Mutating a nanobody against a cyanobacterial nucleotidyl transferase domain

The surface this nanobody covers combines strands bearing acidic and hydrophobic side chains with neighboring loops and helices that add charged and aromatic groups. It belongs to a polymerase nucleotidyl transferase domain-containing protein from Cyanobacteriota.

Target sequence: MEGSCPPTTSTVAAIRRRKRDQRIVLLRQQASALLMDHPNAHLWLFGSWARGDWDAFSDVDLLAIAPSRGEANRLAEAVLEAGMADDVLALSDQEWQERRTGDDPYWRAIGRDALRLSQP

Starting nanobody: DVQLVESGGGLVQAGGSLRVSCAASGRTFSDYSMGWFRQAPGKEREFVAAIYARDGATYYADSVKGRFTISRDSAKNTVYLQMNSLKPEDTAVYYCAAAGLTGRKYYDTESIYDYWGQGTQVTVSS

Modelled complex:
């Protein structure tokens, strides 16, 4: 039997990093399947899972981005219906670009931390 | 690209009622969830009420629950806040805001709202 020591701080970090990576792989697989029906749309992960400071009760927060707000809303509804995320923010491509490059510190932080779940 | 204009503010006696309105420009008004926030002198802006685009669900700050009602008229691209049983502490500038909210989180988070009106003053005298 492989020797087992109680987890150390560095071992806990490695376990957490592995769990986050596994969650992101799952989310990317779900995004790929779901986006087949939503042309020119894309999904981004934000919040604690994107930053790495998640815990067992953290929500999955996604951005649903599409050429128009209406298309983004339809993707957001599909995400919620599929149980992929707890909360979704829907933005048009233009709205997303404006928020991530603007002066609002909250949106600048999201833009800095957000992780694209779909291929460009 | 979305413009919001509030109206209907004014002076009202305590216990009275007032309805404020928010007219939105744009053919896609129904794509946005709408919120009302307020800011009293010397205080931070605070959440009052929200109505979701997707299902029409409504949310209220505890301080106004039971007294205020948010509603929307999509044909007129307008959201309303009906304020009943007004108290002096309801005195504030009331702001209308719009966002893409599809979950049950963030309805009271100011930074998530993309577009804001200029505000309308509501003053409740004792």
């Amino acid at each position: 039997m492989e020797g087992s020591c109680p987890p150390t701080t560095s071992t806990v970090a490695a376990i957490r990093r592995r769990k986050r990576d596994q969650r992101i792989v799952l989310l990317r697989q779900q995004a790929s399947a779901l986006l087949m029906d939503h042309p020119n749309a894309h999904l981004w992960l934000f919040g604690s899972w994107a930053r790495g400071d998640w815990d067992a009760f953290s929500d999955v927060d996604l951005l649903a981005i599409a050429p128009s707000r209406g298309e983004a809303n339809r993707l957001a509804e599909a995400v919620l219906e599929a149980g992929m995320a707890d909360d979704v923010l829907a933005l048009s491509d233009q709205e997303w670009q404006e928020r991530r490059t603007g002066d609002d510190p909250y949106w600048r932080a999201i833009g800095r931390d957000a992780l694209r779940l779909s291929q460009p | 690209d979305v413009q919001l204009v509030e109206s209907g503010g004014g002076l009202v006696q305590a216990g009275g009622s007032l309805r404020v309105s928010c007219a939105a420009s744009g053919r896609t008004f129904s794509d946005y969830s709408m919120g009302w926030f307020r800011q009293a002198p010397g205080k931070e802006r605070e959440f009052v009420a929200a109505i979701y685009a997707r299902d029409g669900a409504t949310y209220y700050a505890d301080s106004v629950k039971g007294r205020f009602t948010i509603s929307r008229d999509s044909a007129k691209n307008t959201v309303y806040l009906q304020m009943n049983s007004l108290k002096p502490e309801d005195t504030a500038v009331y702001y209308c805001a719009a966002a893409g909210l599809t979950g049950r989180k963030y309805y009271d988070t100011e930074s998530i709202y993309d577009y804001w009106g200029q505000g309308t003053q509501v003053t409740v005298s004792s």

Every structure here is computed, and every effect reflects a model's assessment of the interface rather than a measurement. Residues are numbered sequentially along each chain, not by an antibody scheme. Each design mutates the incumbent, the best binder so far, and its mutations carry forward only if it takes over.

1. Q: Binder Tyr32 rests against target Arg69, Lys105 forms salt bridges with target Asp59 and Asp61, and Gly100 and Gly103 graze the surface. Should the combination Tyr32Trp, Gly100Val, Gly103Gln and Lys105Arg be avoided? A: Yes, predicted binding drops. The model cannot place this binder reliably. All four side chains grow, so crowding is plausible, but no single mutation can be blamed.

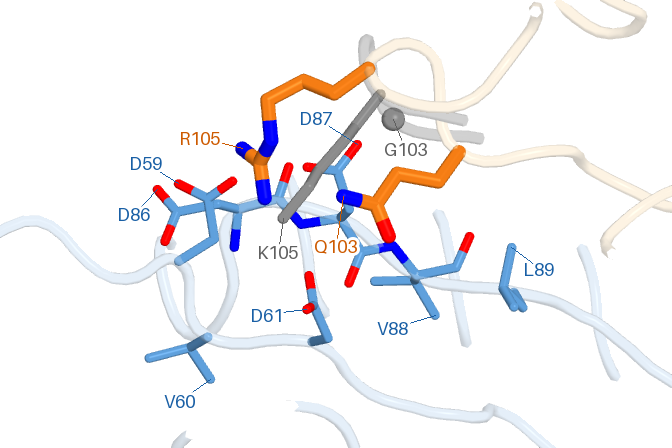
Gly103Gln and Lys105Arg overlaid on the incumbent's pose, with old side chains gray, new ones orange, and target residues, including Asp59, Asp61 and Asp87, blue. These views use one predicted model apiece and draw its polar contacts as dashes; the discussion ignores those that don't recur across predictions.

2. Q: Binder Thr109, in CDR3, just brushes target Tyr106. Would Thr109Ile bind more weakly than the incumbent, or more strongly? A: Probably neither; the predictions are roughly equal. Isoleucine settles against that ring and binder Ile112 reaches target Trp107, without evident benefit.

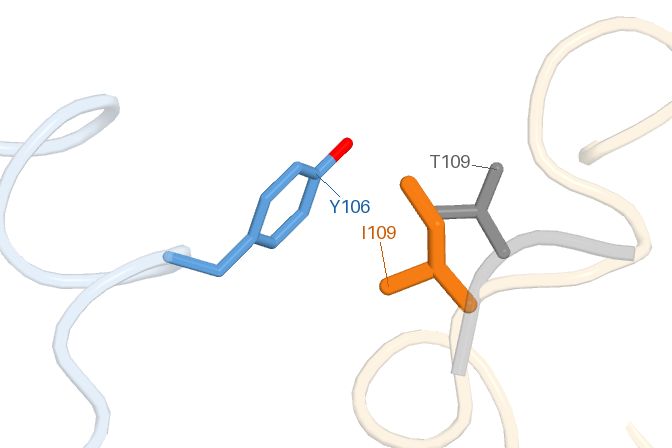
Thr109Ile beside target Tyr106.

3. Q: Binder Gly103, in CDR3, skims target Asp87 and Val88. If we swap in Gly103Asn, does the binder hold on any differently? A: Yes, it is predicted to lose hold. No dependable pose emerges, so contacts cannot explain why; asparagine may simply suit this stretch of loop poorly.

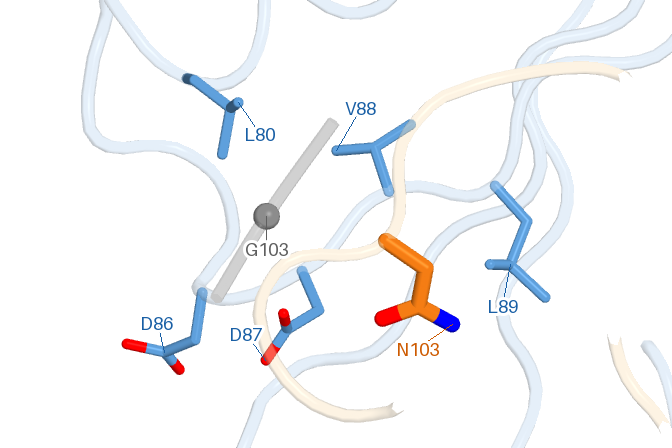
Gly103Asn overlaid on the incumbent's pose, near target Asp86, Asp87 and Val88.

4. Q: Binder Asp114, in CDR3, forms salt bridges with target Arg69 and Arg99. Weaker or stronger: the binder with Asp114Ser? A: Neither, by prediction. Serine hydrogen-bonds to both arginines, suggesting that a negative charge is dispensable here.

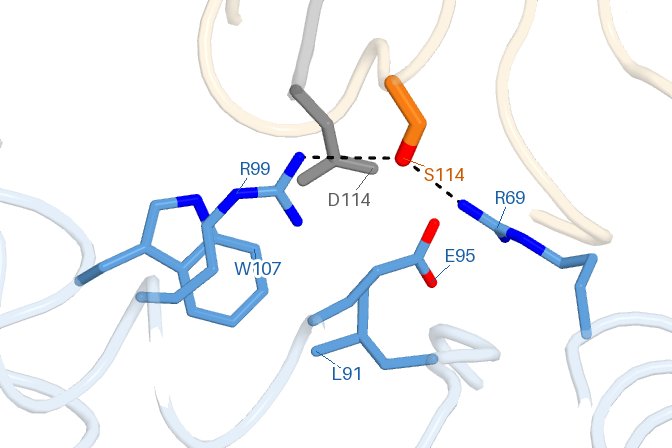
Asp114Ser near target Arg69 and Arg99.

5. Q: Binder Tyr115, at the end of CDR3, hydrogen-bonds to target Glu95. Does Tyr115His push affinity up or down? A: Neither direction, the model suggests. Histidine makes no lasting contact with the target, so that hydrogen bond seems to contribute little.

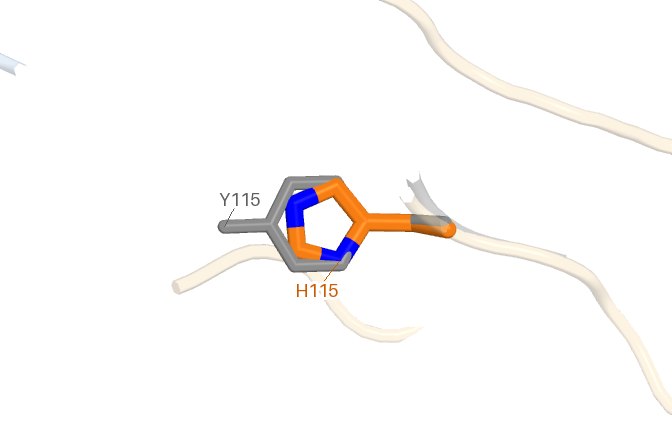
Tyr115His with the incumbent overlaid on the new pose and no target residue close enough to draw.

6. Q: Is Tyr115Asn, which replaces the same partner of target Glu95 with a small amide, an improvement over the incumbent? A: No, its predicted binding is on par. Asparagine also loses touch with the target, so even the ring appears optional.

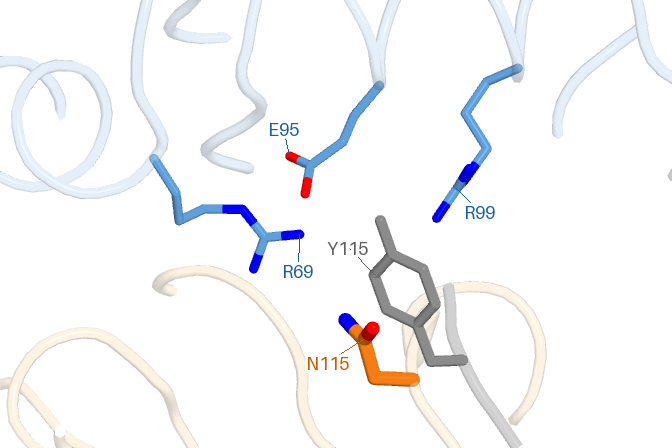
Tyr115Asn with target Arg69, Glu95 and Arg99.

7. Q: Binder Ile112, in CDR3, nestles against target Leu89 and Tyr106. Should Ile112Val be avoided? A: Not necessarily; it is predicted to be neutral. Valine keeps both contacts, so this hydrophobic patch apparently accepts a side chain one carbon smaller.

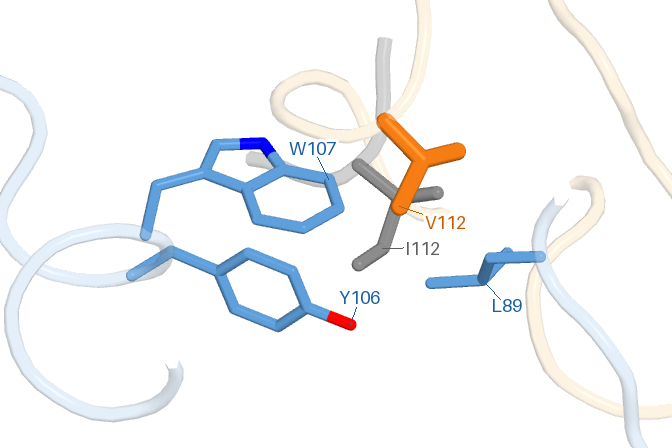
Ile112Val among target Leu89, Tyr106 and Trp107.

8. Q: Binder Tyr32 touches target Arg69, Arg54 lies against target Glu77 and Leu80, Gly103 skims a target strand, and Asp114 pairs with target Arg69 and Arg99. Would a design with Tyr32Asn, Arg54Ile, Gly103Arg and Asp114Ser bind more weakly or more strongly? A: More weakly, the model predicts, and its placement is uncertain. Asp114Ser is neutral alone, which points toward the other mutations or their combination.

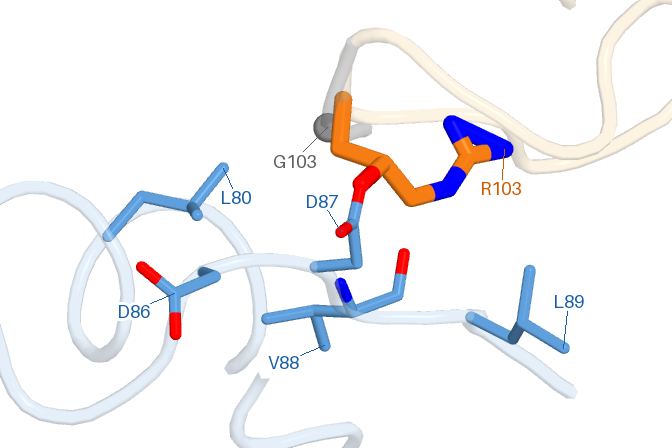
Gly103Arg near target Leu80, Asp86 and Asp87.

9. Q: Binder Gly103 grazes target Asp87, Ile112 meets target Leu89 and Tyr106, Asp114 pairs with the two target arginines, and Tyr115 bonds to target Glu95. With Gly103Arg, Ile112Leu, Asp114Leu and Tyr115Glu swapped in, does the binder hold on differently? A: Not really; the computed hold is about the same. Arg103 lies against target Leu80 and Asp87 and hydrogen-bonds to the Asp86 backbone, so a large residue can fit here. Both leucines reach target Trp107, while binder Glu115 and Asp1 sit near the like-charged target Glu95. Added packing may be offset by repulsion and lost salt bridges.

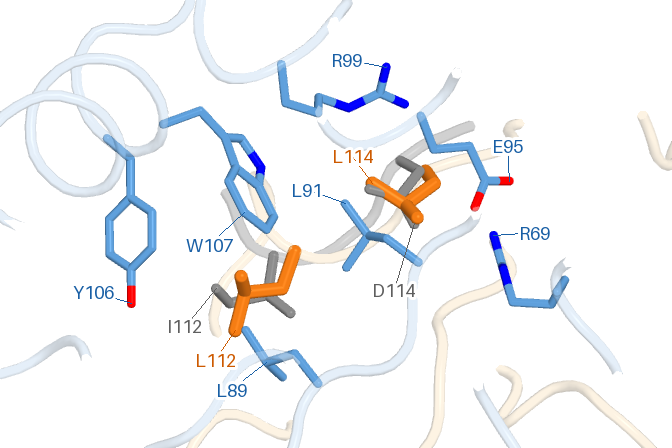
Asp114Leu and Ile112Leu with target Leu89, Arg99, Tyr106 and Trp107.

10. Q: Binder Tyr32, in CDR1, leans on target Arg69. Weaker or stronger: the binder with Tyr32Phe? A: Neither, as modelled. Phenylalanine only grazes the arginine, suggesting that the hydroxyl and the closer contact matter little in this design.

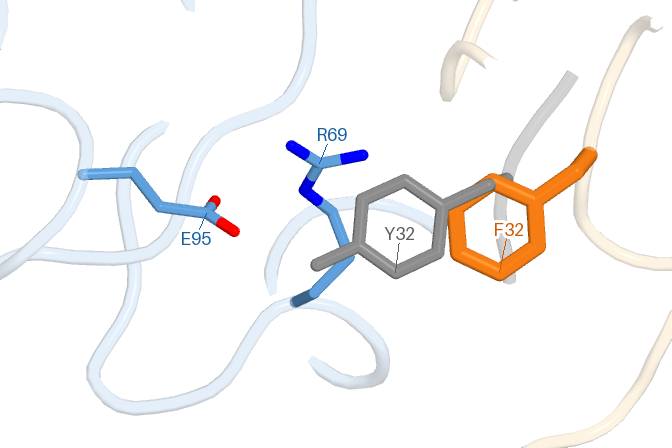
Tyr32Phe near target Arg69 and Glu95.

11. Q: Binder Ser111, in CDR3, touches target Tyr106 and makes a backbone hydrogen bond to target Trp107. Does Ser111His push affinity up or down? A: Up, by prediction, making this the new incumbent. Histidine keeps both contacts and adds a hydrogen bond to target Asp104, probably because it reaches farther than serine. Binder Gly103 also gains a backbone-to-backbone hydrogen bond with target Val88.

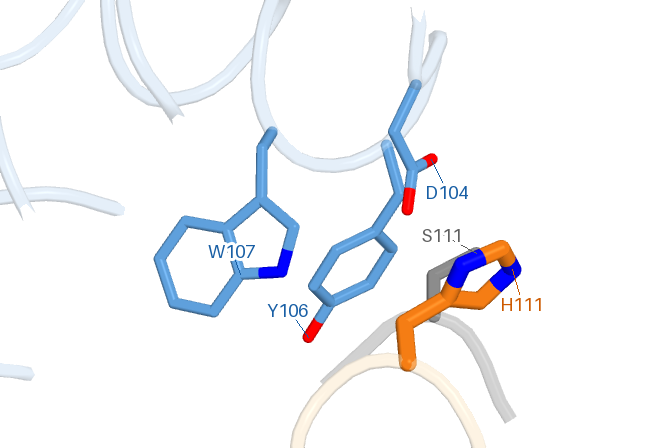
Ser111His beside target Asp104, Tyr106 and Trp107.

12. Q: Binder Lys105 pairs with target Asp59 and Asp61, the binder's own Tyr106 bonds to target Asp61, His111 bonds to target Asp104, and Asp114 pairs with target Arg69 and Arg99. Is combining Lys105Tyr, Tyr106Leu, His111Met and Asp114Asn an improvement? A: No, it is a large predicted step backward, with no trustworthy pose. Removing several partners of the target's aspartates at once is a likely cause, though the individual effects cannot be separated.

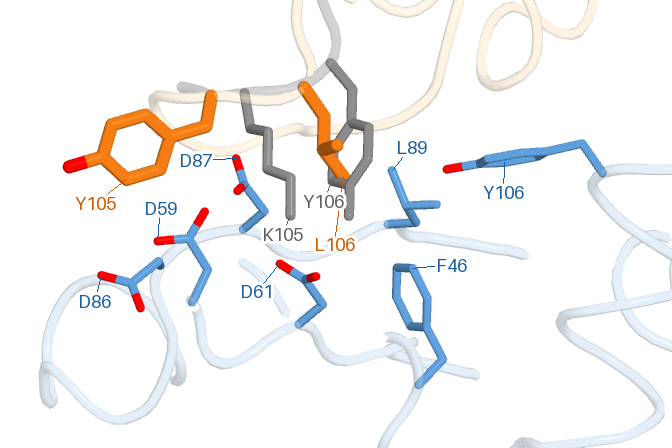
Tyr106Leu and Lys105Tyr near target Phe46, Asp59, Asp61 and Asp87.

13. Q: Binder Thr102, in CDR3, sits against target Leu89. Should Thr102Tyr be avoided? A: No, it boosts predicted binding and joins His111 in the incumbent. Tyrosine lies across target Asn73, Ala76, Leu80 and Val88, and its backbone hydrogen-bonds to that of Val88. Filling this space between helix and strand apparently outweighs the loss of backbone bonds from binder Asp31 and Gly103 to target Asn73 and Val88, respectively.

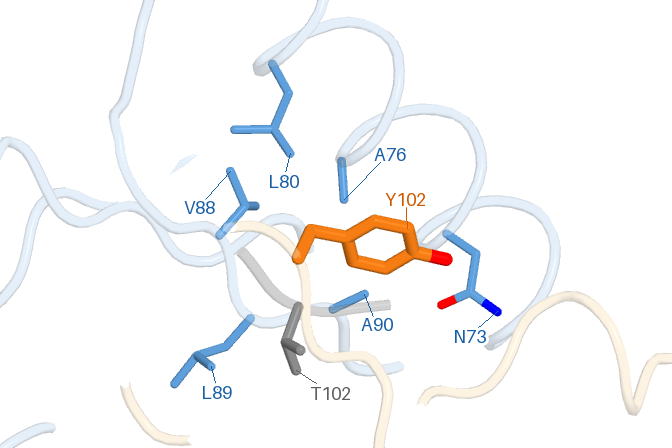
Thr102Tyr among target Asn73, Ala76, Leu80 and Val88.

14. Q: Binder Ile112 now contacts target Leu89, Tyr106 and Trp107. Would Ile112Leu bind more weakly than the incumbent, or more strongly? A: Probably neither; they are modelled as roughly equal. Leucine keeps the same partners, so hydrophobic character seems to matter more than branching.

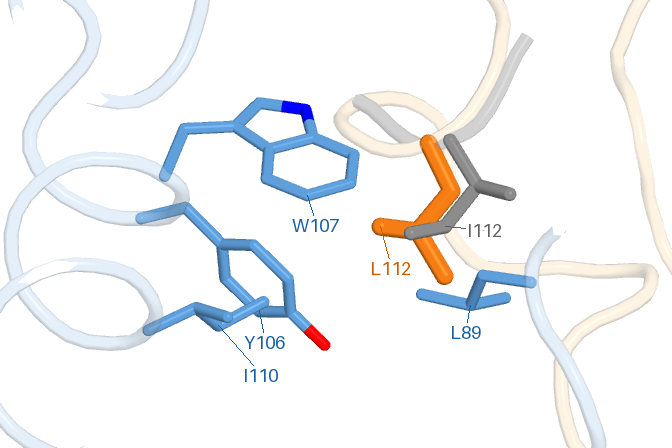
Ile112Leu among target Leu89, Tyr106 and Trp107.

15. Q: Binder Tyr106, in CDR3, fits against target Phe46, Asp61 and Asp87, hydrogen-bonding to Asp61. If we swap in Tyr106Glu, does the hold change? A: Yes, the predicted hold is far weaker. Glutamate trades those contacts for a hydrogen bond to target Tyr106, and binder Ile112 slips off target Trp107. Losing the ring and bringing negative charge to an acidic patch probably both hurt.

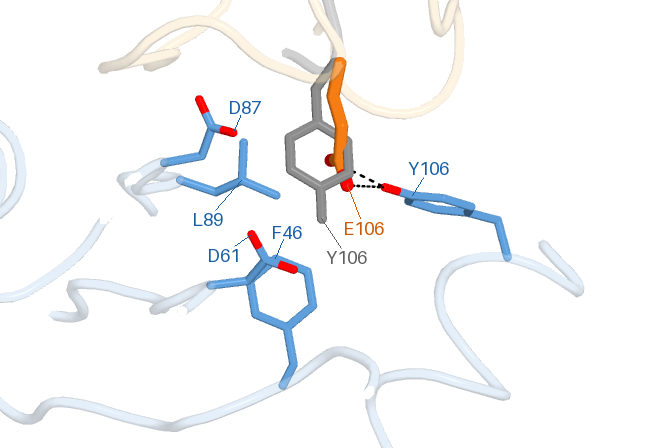
Binder Tyr106Glu with target Phe46, Asp61, Asp87 and Tyr106.

16. Q: Binder Asp55, in CDR2, has no persistent contact with the target. Does Asp55Asn push affinity up or down? A: Neither direction, according to the prediction. Asparagine finds no partner either, which probably explains why removing the charge changes little.

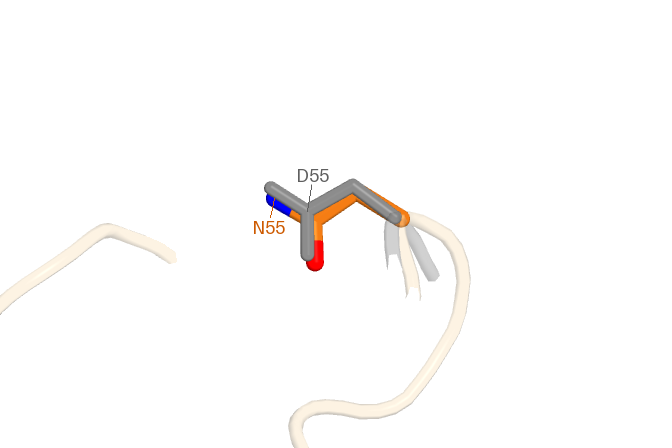
Asp55Asn, with no target residue close enough to draw.

17. Q: Binder Arg54 now just brushes target Glu77, Asp55 has no regular partner, Thr109 rests on target Tyr106, and Asp114 pairs with target Arg69 and Arg99. Is combining Arg54Tyr, Asp55Asn, Thr109Leu and Asp114Tyr an improvement? A: Yes, a large predicted improvement, and all four enter the incumbent. Tyr54 meets target Leu80, Leu109 stays on target Tyr106, and Asn55 remains unengaged. Tyr114 fits among target Ala90, Leu91, Glu95, Arg99 and Trp107, hydrogen-bonding to the Ala90 backbone and, through its own backbone, to Arg99. Binder Asp31 gains contacts with target Arg69 and Asn73, and binder Tyr32 bonds to target Glu95. The extra packing plausibly helps, but the credit belongs to the set.

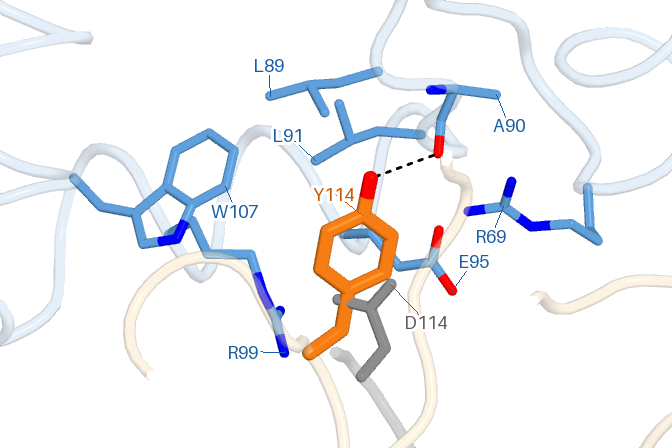
Asp114Tyr among target Ala90, Leu91, Glu95, Arg99 and Trp107.

18. Q: Binder Tyr114 occupies the site lined by target Ala90, Leu91, Glu95, Arg99 and Trp107. Weaker or stronger: the binder with Tyr114Arg? A: Weaker, in the model. Arginine forms a salt bridge with target Glu98 and still touches Arg99, but gives up the rest of the site. New contacts from binder Tyr106 to target Leu89 and binder Ile112 to target Arg99 do not compensate, suggesting that tyrosine's fit is worth more than a charge pair.

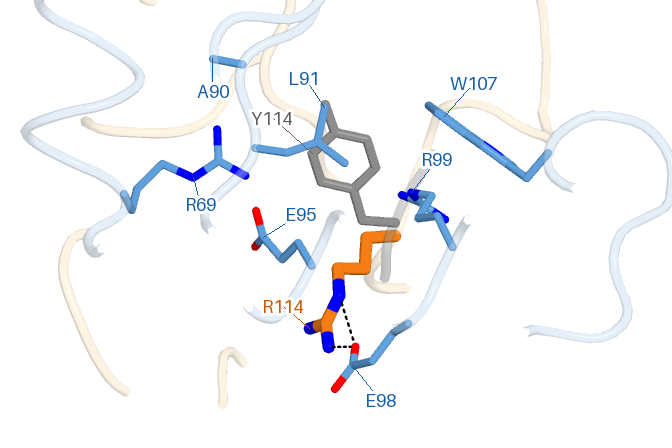
Tyr114Arg with target Ala90, Glu98, Arg99 and Trp107.

The best design overall is number 17, carrying Arg54Tyr, Asp55Asn, Thr102Tyr, Thr109Leu, Ser111His and Asp114Tyr. It is predicted to bind far better than the starting nanobody, and its interface is modelled with confidence.

Final sequence: DVQLVESGGGLVQAGGSLRVSCAASGRTFSDYSMGWFRQAPGKEREFVAAIYAYNGATYYADSVKGRFTISRDSAKNTVYLQMNSLKPEDTAVYYCAAAGLYGRKYYDLEHIYYYWGQGTQVTVSS

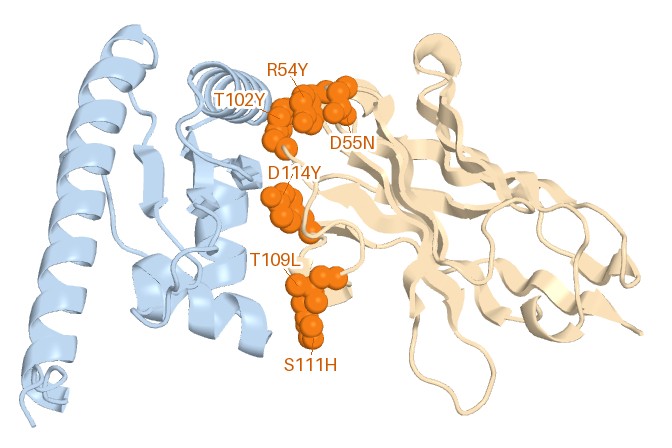
The final complex, with the target pale blue, the binder pale orange and side chains that differ from the start as orange spheres.

So what does this target want? The predictions favor an interface carried by CDR3, with the backbones of binder residues 100 and 102 bonded to the target strand at Ala90 and Val88. They favor tyrosine at binder position 102 to span helix and strand, histidine at 111 to reach target Asp104, and tyrosine at 106 against target Phe46 and Asp61. At binder position 114 they prefer tyrosine to arginine, while serine does as well as the original aspartate. Binder Lys105 suits the acidic patch, although it is never mutated alone.

Binder position 112 accepts isoleucine, valine or leucine, and positions 55, 109 and 115 tolerate the substitutions tried. The predictions argue against glutamate at binder position 106, asparagine at 103, arginine at 114, and stripping away the partners of the target's aspartates together.